# Side-chain replacements in a minibinder against ClpS

The target is the ATP-dependent Clp protease adapter protein ClpS from unclassified Spirulinaceae.

Target sequence: MSTKVLDKPSVVEKTSTIRKPAPRYRVLLHNDDFNSMEYVVQTLMKTVAGLTQPQAVSIMMEAHNSGIALVITCALEHAEFYCETLCNHGLTSTIEPDE

Starting binder sequence: EERRRRYLEIFKEFYEVFKEYYKEYSKENNDEKTKKMKRYLDFFEFMDQILKENDDEYDDDDLEFILDFLIYILRDVFGDDGDDLLRRLLRRR

Predicted complex (target, then binder):
Amino acid sequence: MSTKVLDKPSVVEKTSTIRKPAPRYRVLLHNDDFNSMEYVVQTLMKTVAGLTQPQAVSIMMEAHNSGIALVITCALEHAEFYCETLCNHGLTSTIEPDE
Amino acid sequence: EERRRRYLEIFKEFYEVFKEYYKEYSKENNDEKTKKMKRYLDFFEFMDQILKENDDEYDDDDLEFILDFLIYILRDVFGDDGDDLLRRLLRRR
């Protein structure tokens, strides 16, 4: 929740000589025979910012058909948050390195 | 546009056929297949509502993916007979 007052750290991003991209992680959704498909779709949309309804439906259908589906690829901290949030809502989710 | 209407008509016909089959099957059965069919039927009802209200958010590729899912479901529930049923639905339209 970032709408409240933030400590305003001065982020001095000096010219970096490091060109290596940040590690990325895949957030995966596993098949779910217990929750309704509607609940899965709605939970995906509420958890992953910017995910559209057609995208969430597609992810749910892929997980059903194949057993697993890619939800999003993102930085580790975001992937951990998404995975934890999905699991807290009763879904089965894991993360793995995008390499 | 004509292809989109065809896709939506196929979905609607499938939903109605599946709903009627579930009603007959569930009269005498309360097994794992019945539970699976009910779960699919609830999803089809959800999709029917959102396609009526938001069909322009779903492009032709989205609709094709939904139809592919219907094929998967027919095979999962009816085995090889599901392919014949889908072919009949596609030929009629």

All structures and binding effects described here are computed predictions, not experimental measurements.

## Trial 1: Y to W at position 58

The predicted effect of this replacement on binding, judged against the starting design as baseline, is neutral. In a binder loop, Y58 hydrogen-bonds to target Q53 and rests against P54. Tryptophan gives up that bond but reaches target V57, while binder N54 bonds to Q53 instead. These exchanges may offset one another, and tyrosine stays.

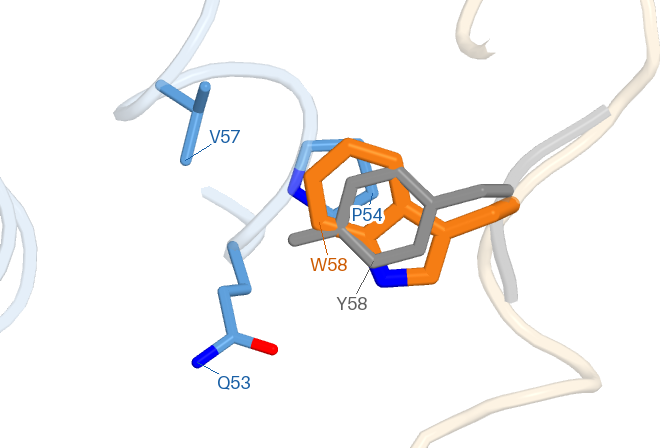
Y to W at position 58, with the old side chain gray, the new one orange and target Q53, P54 and V57 blue. These views use one predicted model apiece and draw its polar contacts as dashes; some don't hold up in repeat predictions, and the text doesn't count them.

## Trial 2: F to K at position 65

Judged against the baseline, this variant's predicted hold on the target is firmer. Binder F65 lies against target S58 and M61, whereas lysine only grazes them, so the contacts do not explain the gain. A polar side chain may simply suit this spot better. The variant becomes the baseline.

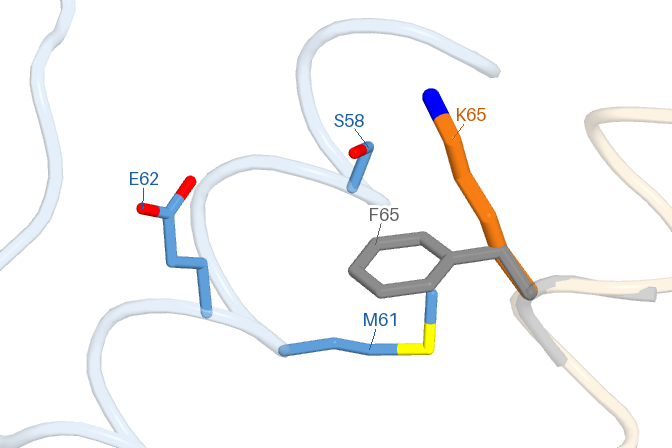
F to K at position 65, beside target S58, M61 and E62.

## Trial 3: F to M at position 46, E to M at 57, D to S at 62, Y to P at 72

Together, these replacements greatly decrease the binder's predicted affinity. Binder position 46 loses target V41, and position 72 loses H64 and most of its contact with N65. Binder M57 still meets target P54, but S62 does not. Proline may also disturb the third helix, although no replacement is isolated. None is kept.

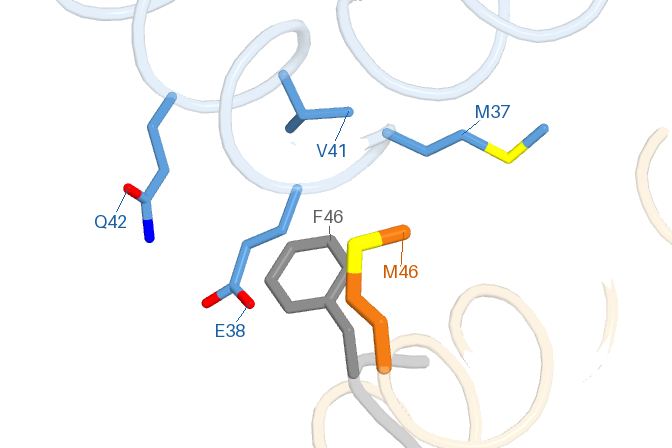
F to M at position 46, beside target M37, E38, V41 and Q42.

## Trial 4: I to L at position 50

Put simply, with leucine here the binder is expected to stick about as before. Both isomers rest against target Q53, which suggests that the branching of the side chain matters little. The baseline keeps I50.

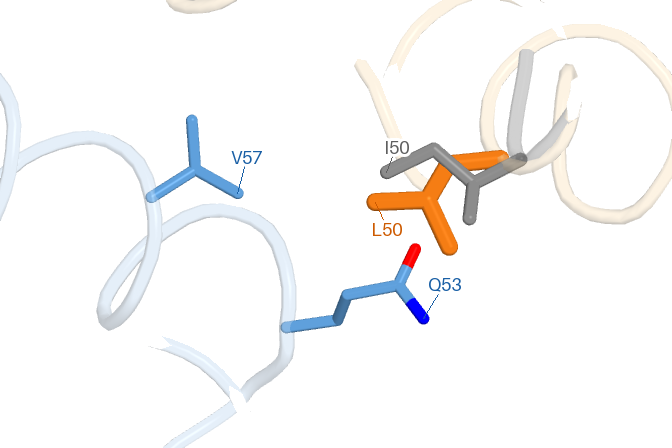
I to L at position 50, beside target Q53 and V57.

## Trial 5: F to H at position 46

The model says this replacement greatly weakens the interface. From the binder's second helix, F46 covers target E38 and V41. Histidine adds a hydrogen bond to E38 but loses V41. The likely inference is that a polar bond cannot make up for nonpolar contact with the valine. F46 stays.

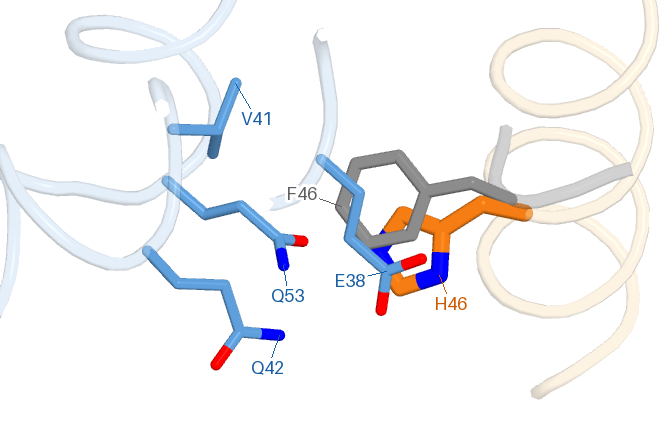
F to H at position 46, beside target E38, V41, Q42 and Q53.

## Trial 6: F to Y at position 69, Y to M at 72

This variant is predicted to be a weaker binder than the baseline. In the third helix, binder Y69 hydrogen-bonds to target H64 but gives up M37 and N65. Binder M72 loses contact with that histidine, and binder Y40 loses its bond to it. Either replacement could be responsible, and both are dropped.

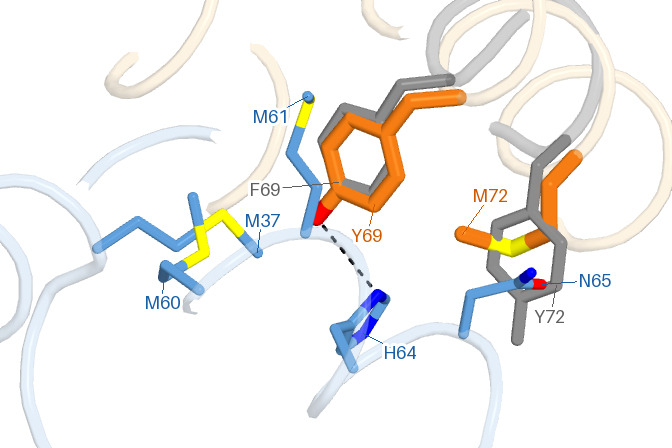
F to Y at position 69 and Y to M at 72, beside target M37, M61, H64 and N65.

## Trial 7: R to H at position 39, F to I at 46, I to S at 50, D to Y at 62

The computed effect of these replacements on binding is a large reduction. The variant cannot be placed reliably on the target, so its contacts are unknown. It lacks both binder R39, which forms a salt bridge with target D33, and binder F46, whose loss alone might suffice. The baseline stands.

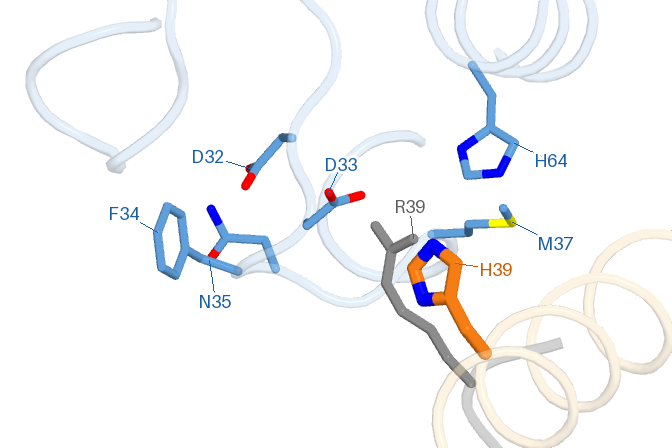
R to H at position 39, with target D32, D33, N35 and M37.

## Trial 8: R to Y at position 39

Against the baseline, this variant's modelled hold is neither firmer nor looser. Tyrosine forfeits the salt bridge to target D33 but preserves the hydrogen bonds to the backbone of D32 and N35. It also takes over from binder Y40 in bonding to target H64. The charge thus appears dispensable, though R39 is retained.

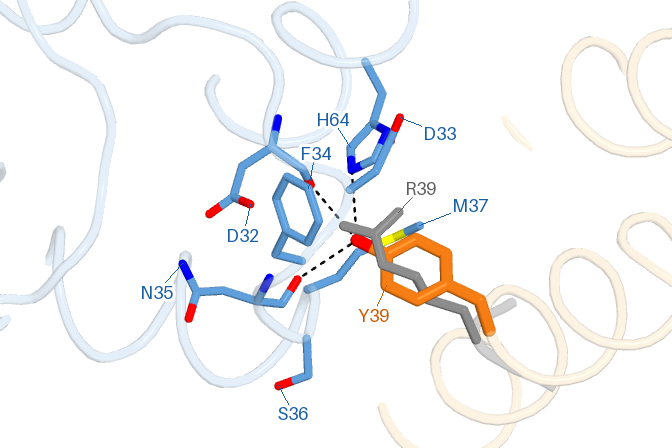
R to Y at position 39, beside target D32, D33, N35, M37 and H64.

## Trial 9: F to K at position 46, K to R at 65, F to A at 69, Y to W at 72

Within the binder, these replacements sharply decrease predicted affinity. No dependable arrangement of the complex emerges. A plausible cause is the removal of binder F46 and F69, whose rings cover nonpolar target residues including V41, M37 and M61. The set is discarded.

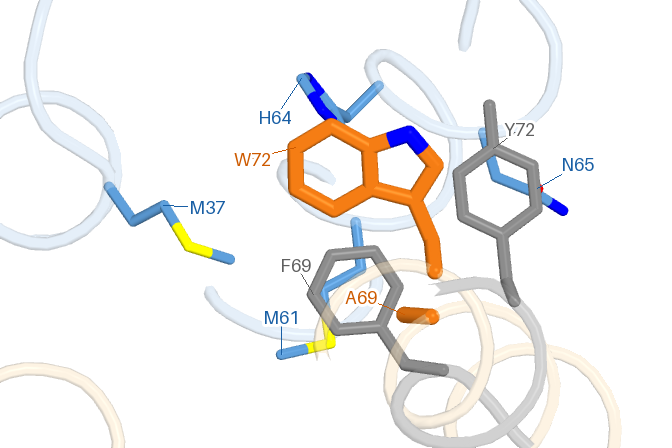
F to A at position 69 and Y to W at 72, with target M37, M61, H64 and N65.

## Trial 10: R to A at position 39, Y to F at 58, K to E at 65, F to W at 69

In short, this combination is predicted to leave the binder sticking much as before. Binder A39 loses arginine's polar contacts, and F58 cannot hydrogen-bond to target Q53, though binder N54 now does. Binder E65 bonds to target S58, and binder W69 bonds to target N65 while still covering M37, M61 and H64. Gains may balance losses, and the baseline is unchanged.

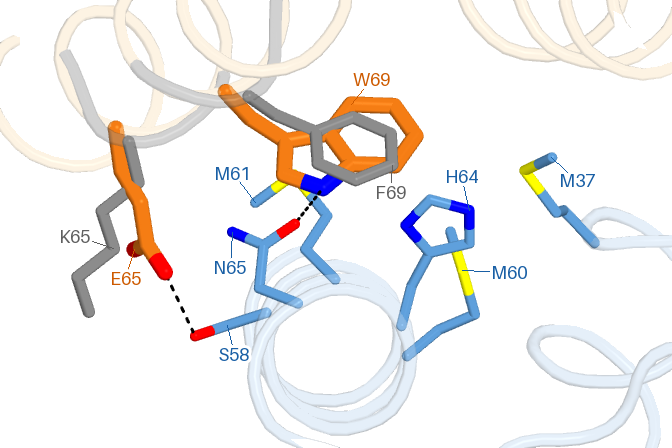
F to W at position 69 and K to E at 65, beside target M37, S58, M61, H64 and N65.

## Trial 11: Y to T at position 40, F to R at 46, I to G at 50, Y to T at 58

According to the model, these replacements severely weaken the interface. The binder's placement becomes uncertain. Rings that met target M37, V41, P54 and H64 give way to small or charged side chains, and glycine may loosen the second helix. These effects cannot be separated, and nothing is carried forward.

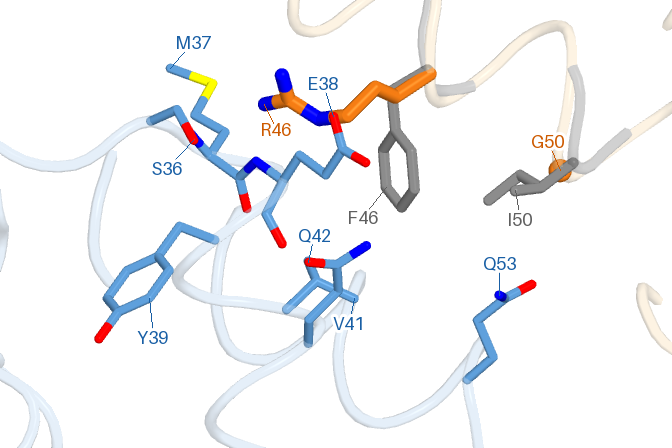
F to R at position 46 and I to G at 50, laid onto the baseline's pose beside target E38, V41 and Q53.

## Trial 12: I to W at position 66

The tryptophan variant is a weaker predicted binder than the baseline. Binder I66, in the third helix, touches only target M61. Tryptophan also reaches P54 and V57 and hydrogen-bonds to S58, but binder Y58 loses its bond to target Q53. The bulky ring may crowd its neighbours despite the added contact. I66 stays.

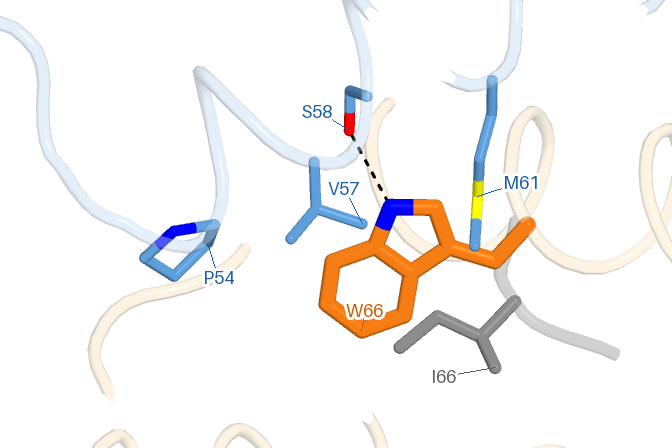
I to W at position 66, beside target P54, V57, S58 and M61.

## Trial 13: F to L at position 44

The predicted effect of this replacement on binding is an improvement. Neither side chain at this second-helix position makes lasting contact with the target, but neighbouring binder F43 now reaches target M61. The smaller leucine perhaps lets the helix settle more favorably. This variant becomes the baseline.

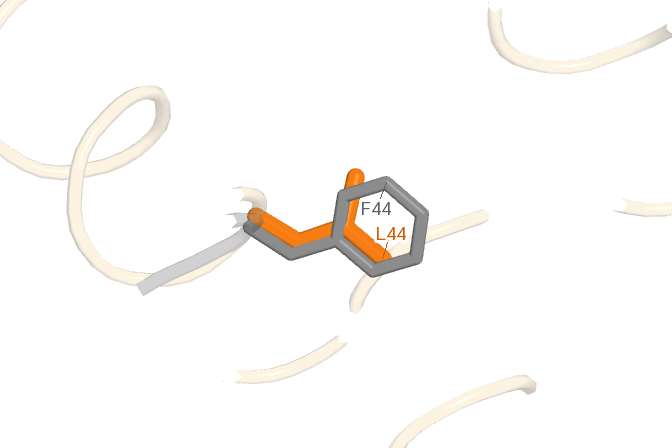
F to L at position 44, with no target residue close enough to be drawn.

## Trial 14: R to L at position 39, F to L at 46

Judged against the baseline, this variant's computed hold is far looser. Its contacts cannot be assigned with confidence. Leucine cannot reproduce the side-chain hydrogen bonds of binder R39, but neither can the alanine tolerated in trial 10, so losing F46 is the likelier cause. Neither replacement is kept.

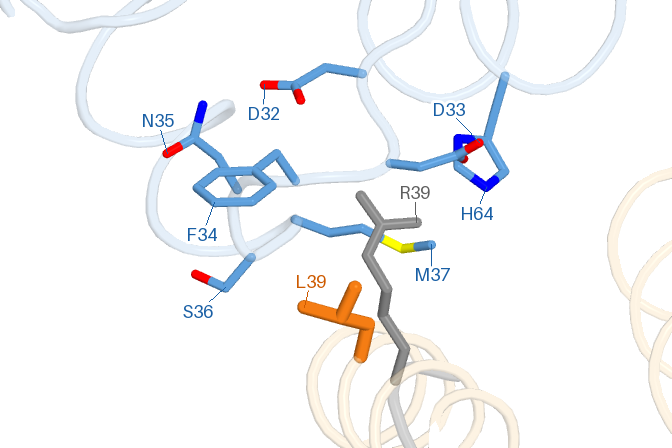
R to L at position 39, with target D32, D33, N35 and M37.

## Trial 15: I to Y at position 50

This replacement does not appreciably alter the binder's predicted affinity. Tyrosine leans on target Q53 as isoleucine does, while binder F43 trades target M61 for V57. The site seems to accept varied large side chains without rewarding extra bulk. I50 remains.

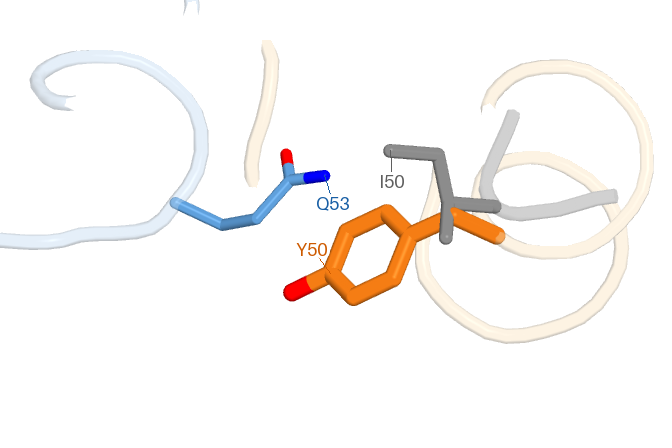
I to Y at position 50, beside target Q53.

## Trial 16: F to H at position 46, K to Q at 65

Put simply, this pair is expected to make the binder stick far less tightly. No reliable bound structure results. Histidine at binder position 46 already loses target V41 and fares poorly alone in trial 5, and glutamine at 65 evidently does not rescue it. The baseline stands.

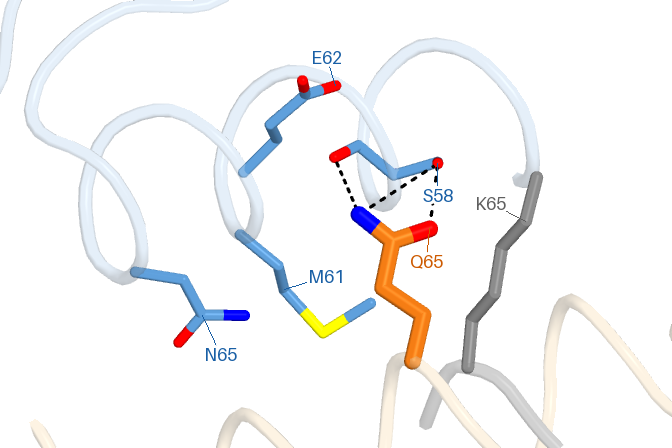
K to Q at position 65, with target S58, M61, E62 and N65.

## Trial 17: L to Y at position 41, D to V at 80

The model says these replacements strengthen the interface. Binder positions 41 and 80, in the second and fourth helices, have no persistent target contact before or after, so contacts do not explain the result. An effect on the binder's own fold is possible. Both enter the baseline.

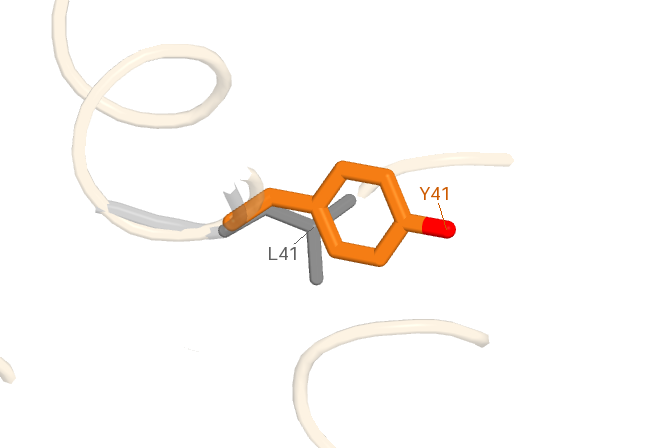
L to Y at position 41, with no target residue near enough to be drawn.

## Trial 18: E to S at position 1, F to Y at 18, E to L at 57, D to E at 61

This variant is predicted to be a stronger binder than the baseline. At the end of the second helix, binder E57 only brushes target P54, whereas leucine settles against its nonpolar ring. The other replaced positions make no sustained target contact. L57 is a plausible contributor but is not tested alone, and the whole set is carried forward.

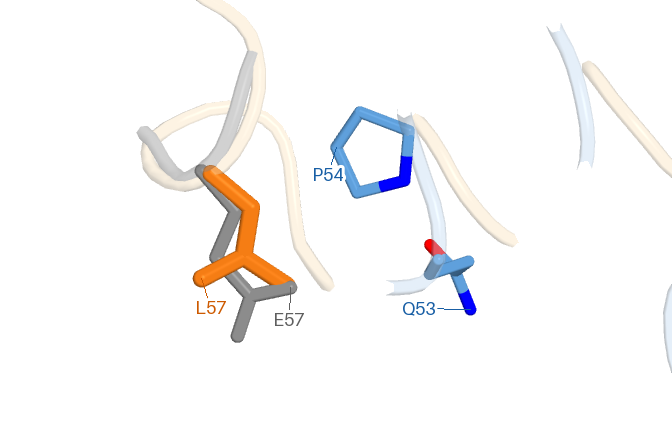
E to L at position 57, beside target Q53 and P54.

## The resulting design and the target's preferences

The best design overall is that of trial 18, which also carries the replacements from trials 2, 13 and 17. It is predicted to bind far better than the start, with a confidently modelled interface.

Final binder sequence: SERRRRYLEIFKEFYEVYKEYYKEYSKENNDEKTKKMKRYYDFLEFMDQILKENDDLYDDEDLEKILDFLIYILRDVFGVDGDDLLRRLLRRR

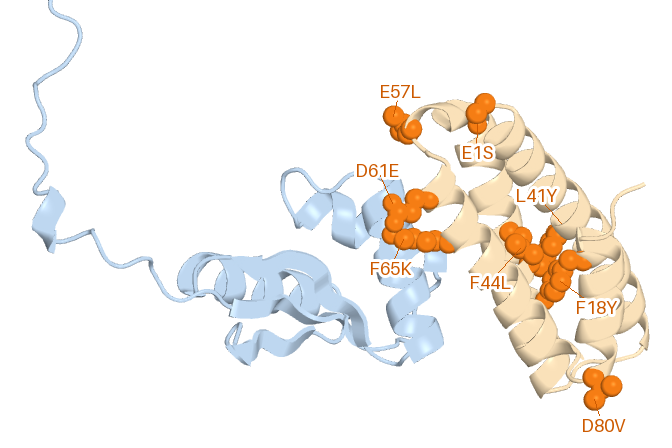
The final complex, with the target pale blue, the binder pale orange and side chains that differ from the start as orange spheres.

The predictions favor an aromatic binder face over the target's methionine-rich surface. Binder F43 and F69 cover target M37 and M61, while binder Y40 and Y72 meet target H64, although none of these is tested alone. The clearest preference is for phenylalanine at binder position 46, against target E38 and V41, since every variant lacking it fares far worse.

Around this core there is more latitude. Binder position 39 accepts arginine or tyrosine, both bonding to the target backbone. Position 50 accepts isoleucine, leucine or tyrosine, and position 58 tyrosine or tryptophan. The predictions favor lysine over phenylalanine at 65, leucine at 44 away from the target, and possibly leucine at 57 against target P54. They disfavor tryptophan at binder position 66, the pairing of Y69 with M72, and trading the core's nonpolar contacts for a new hydrogen bond.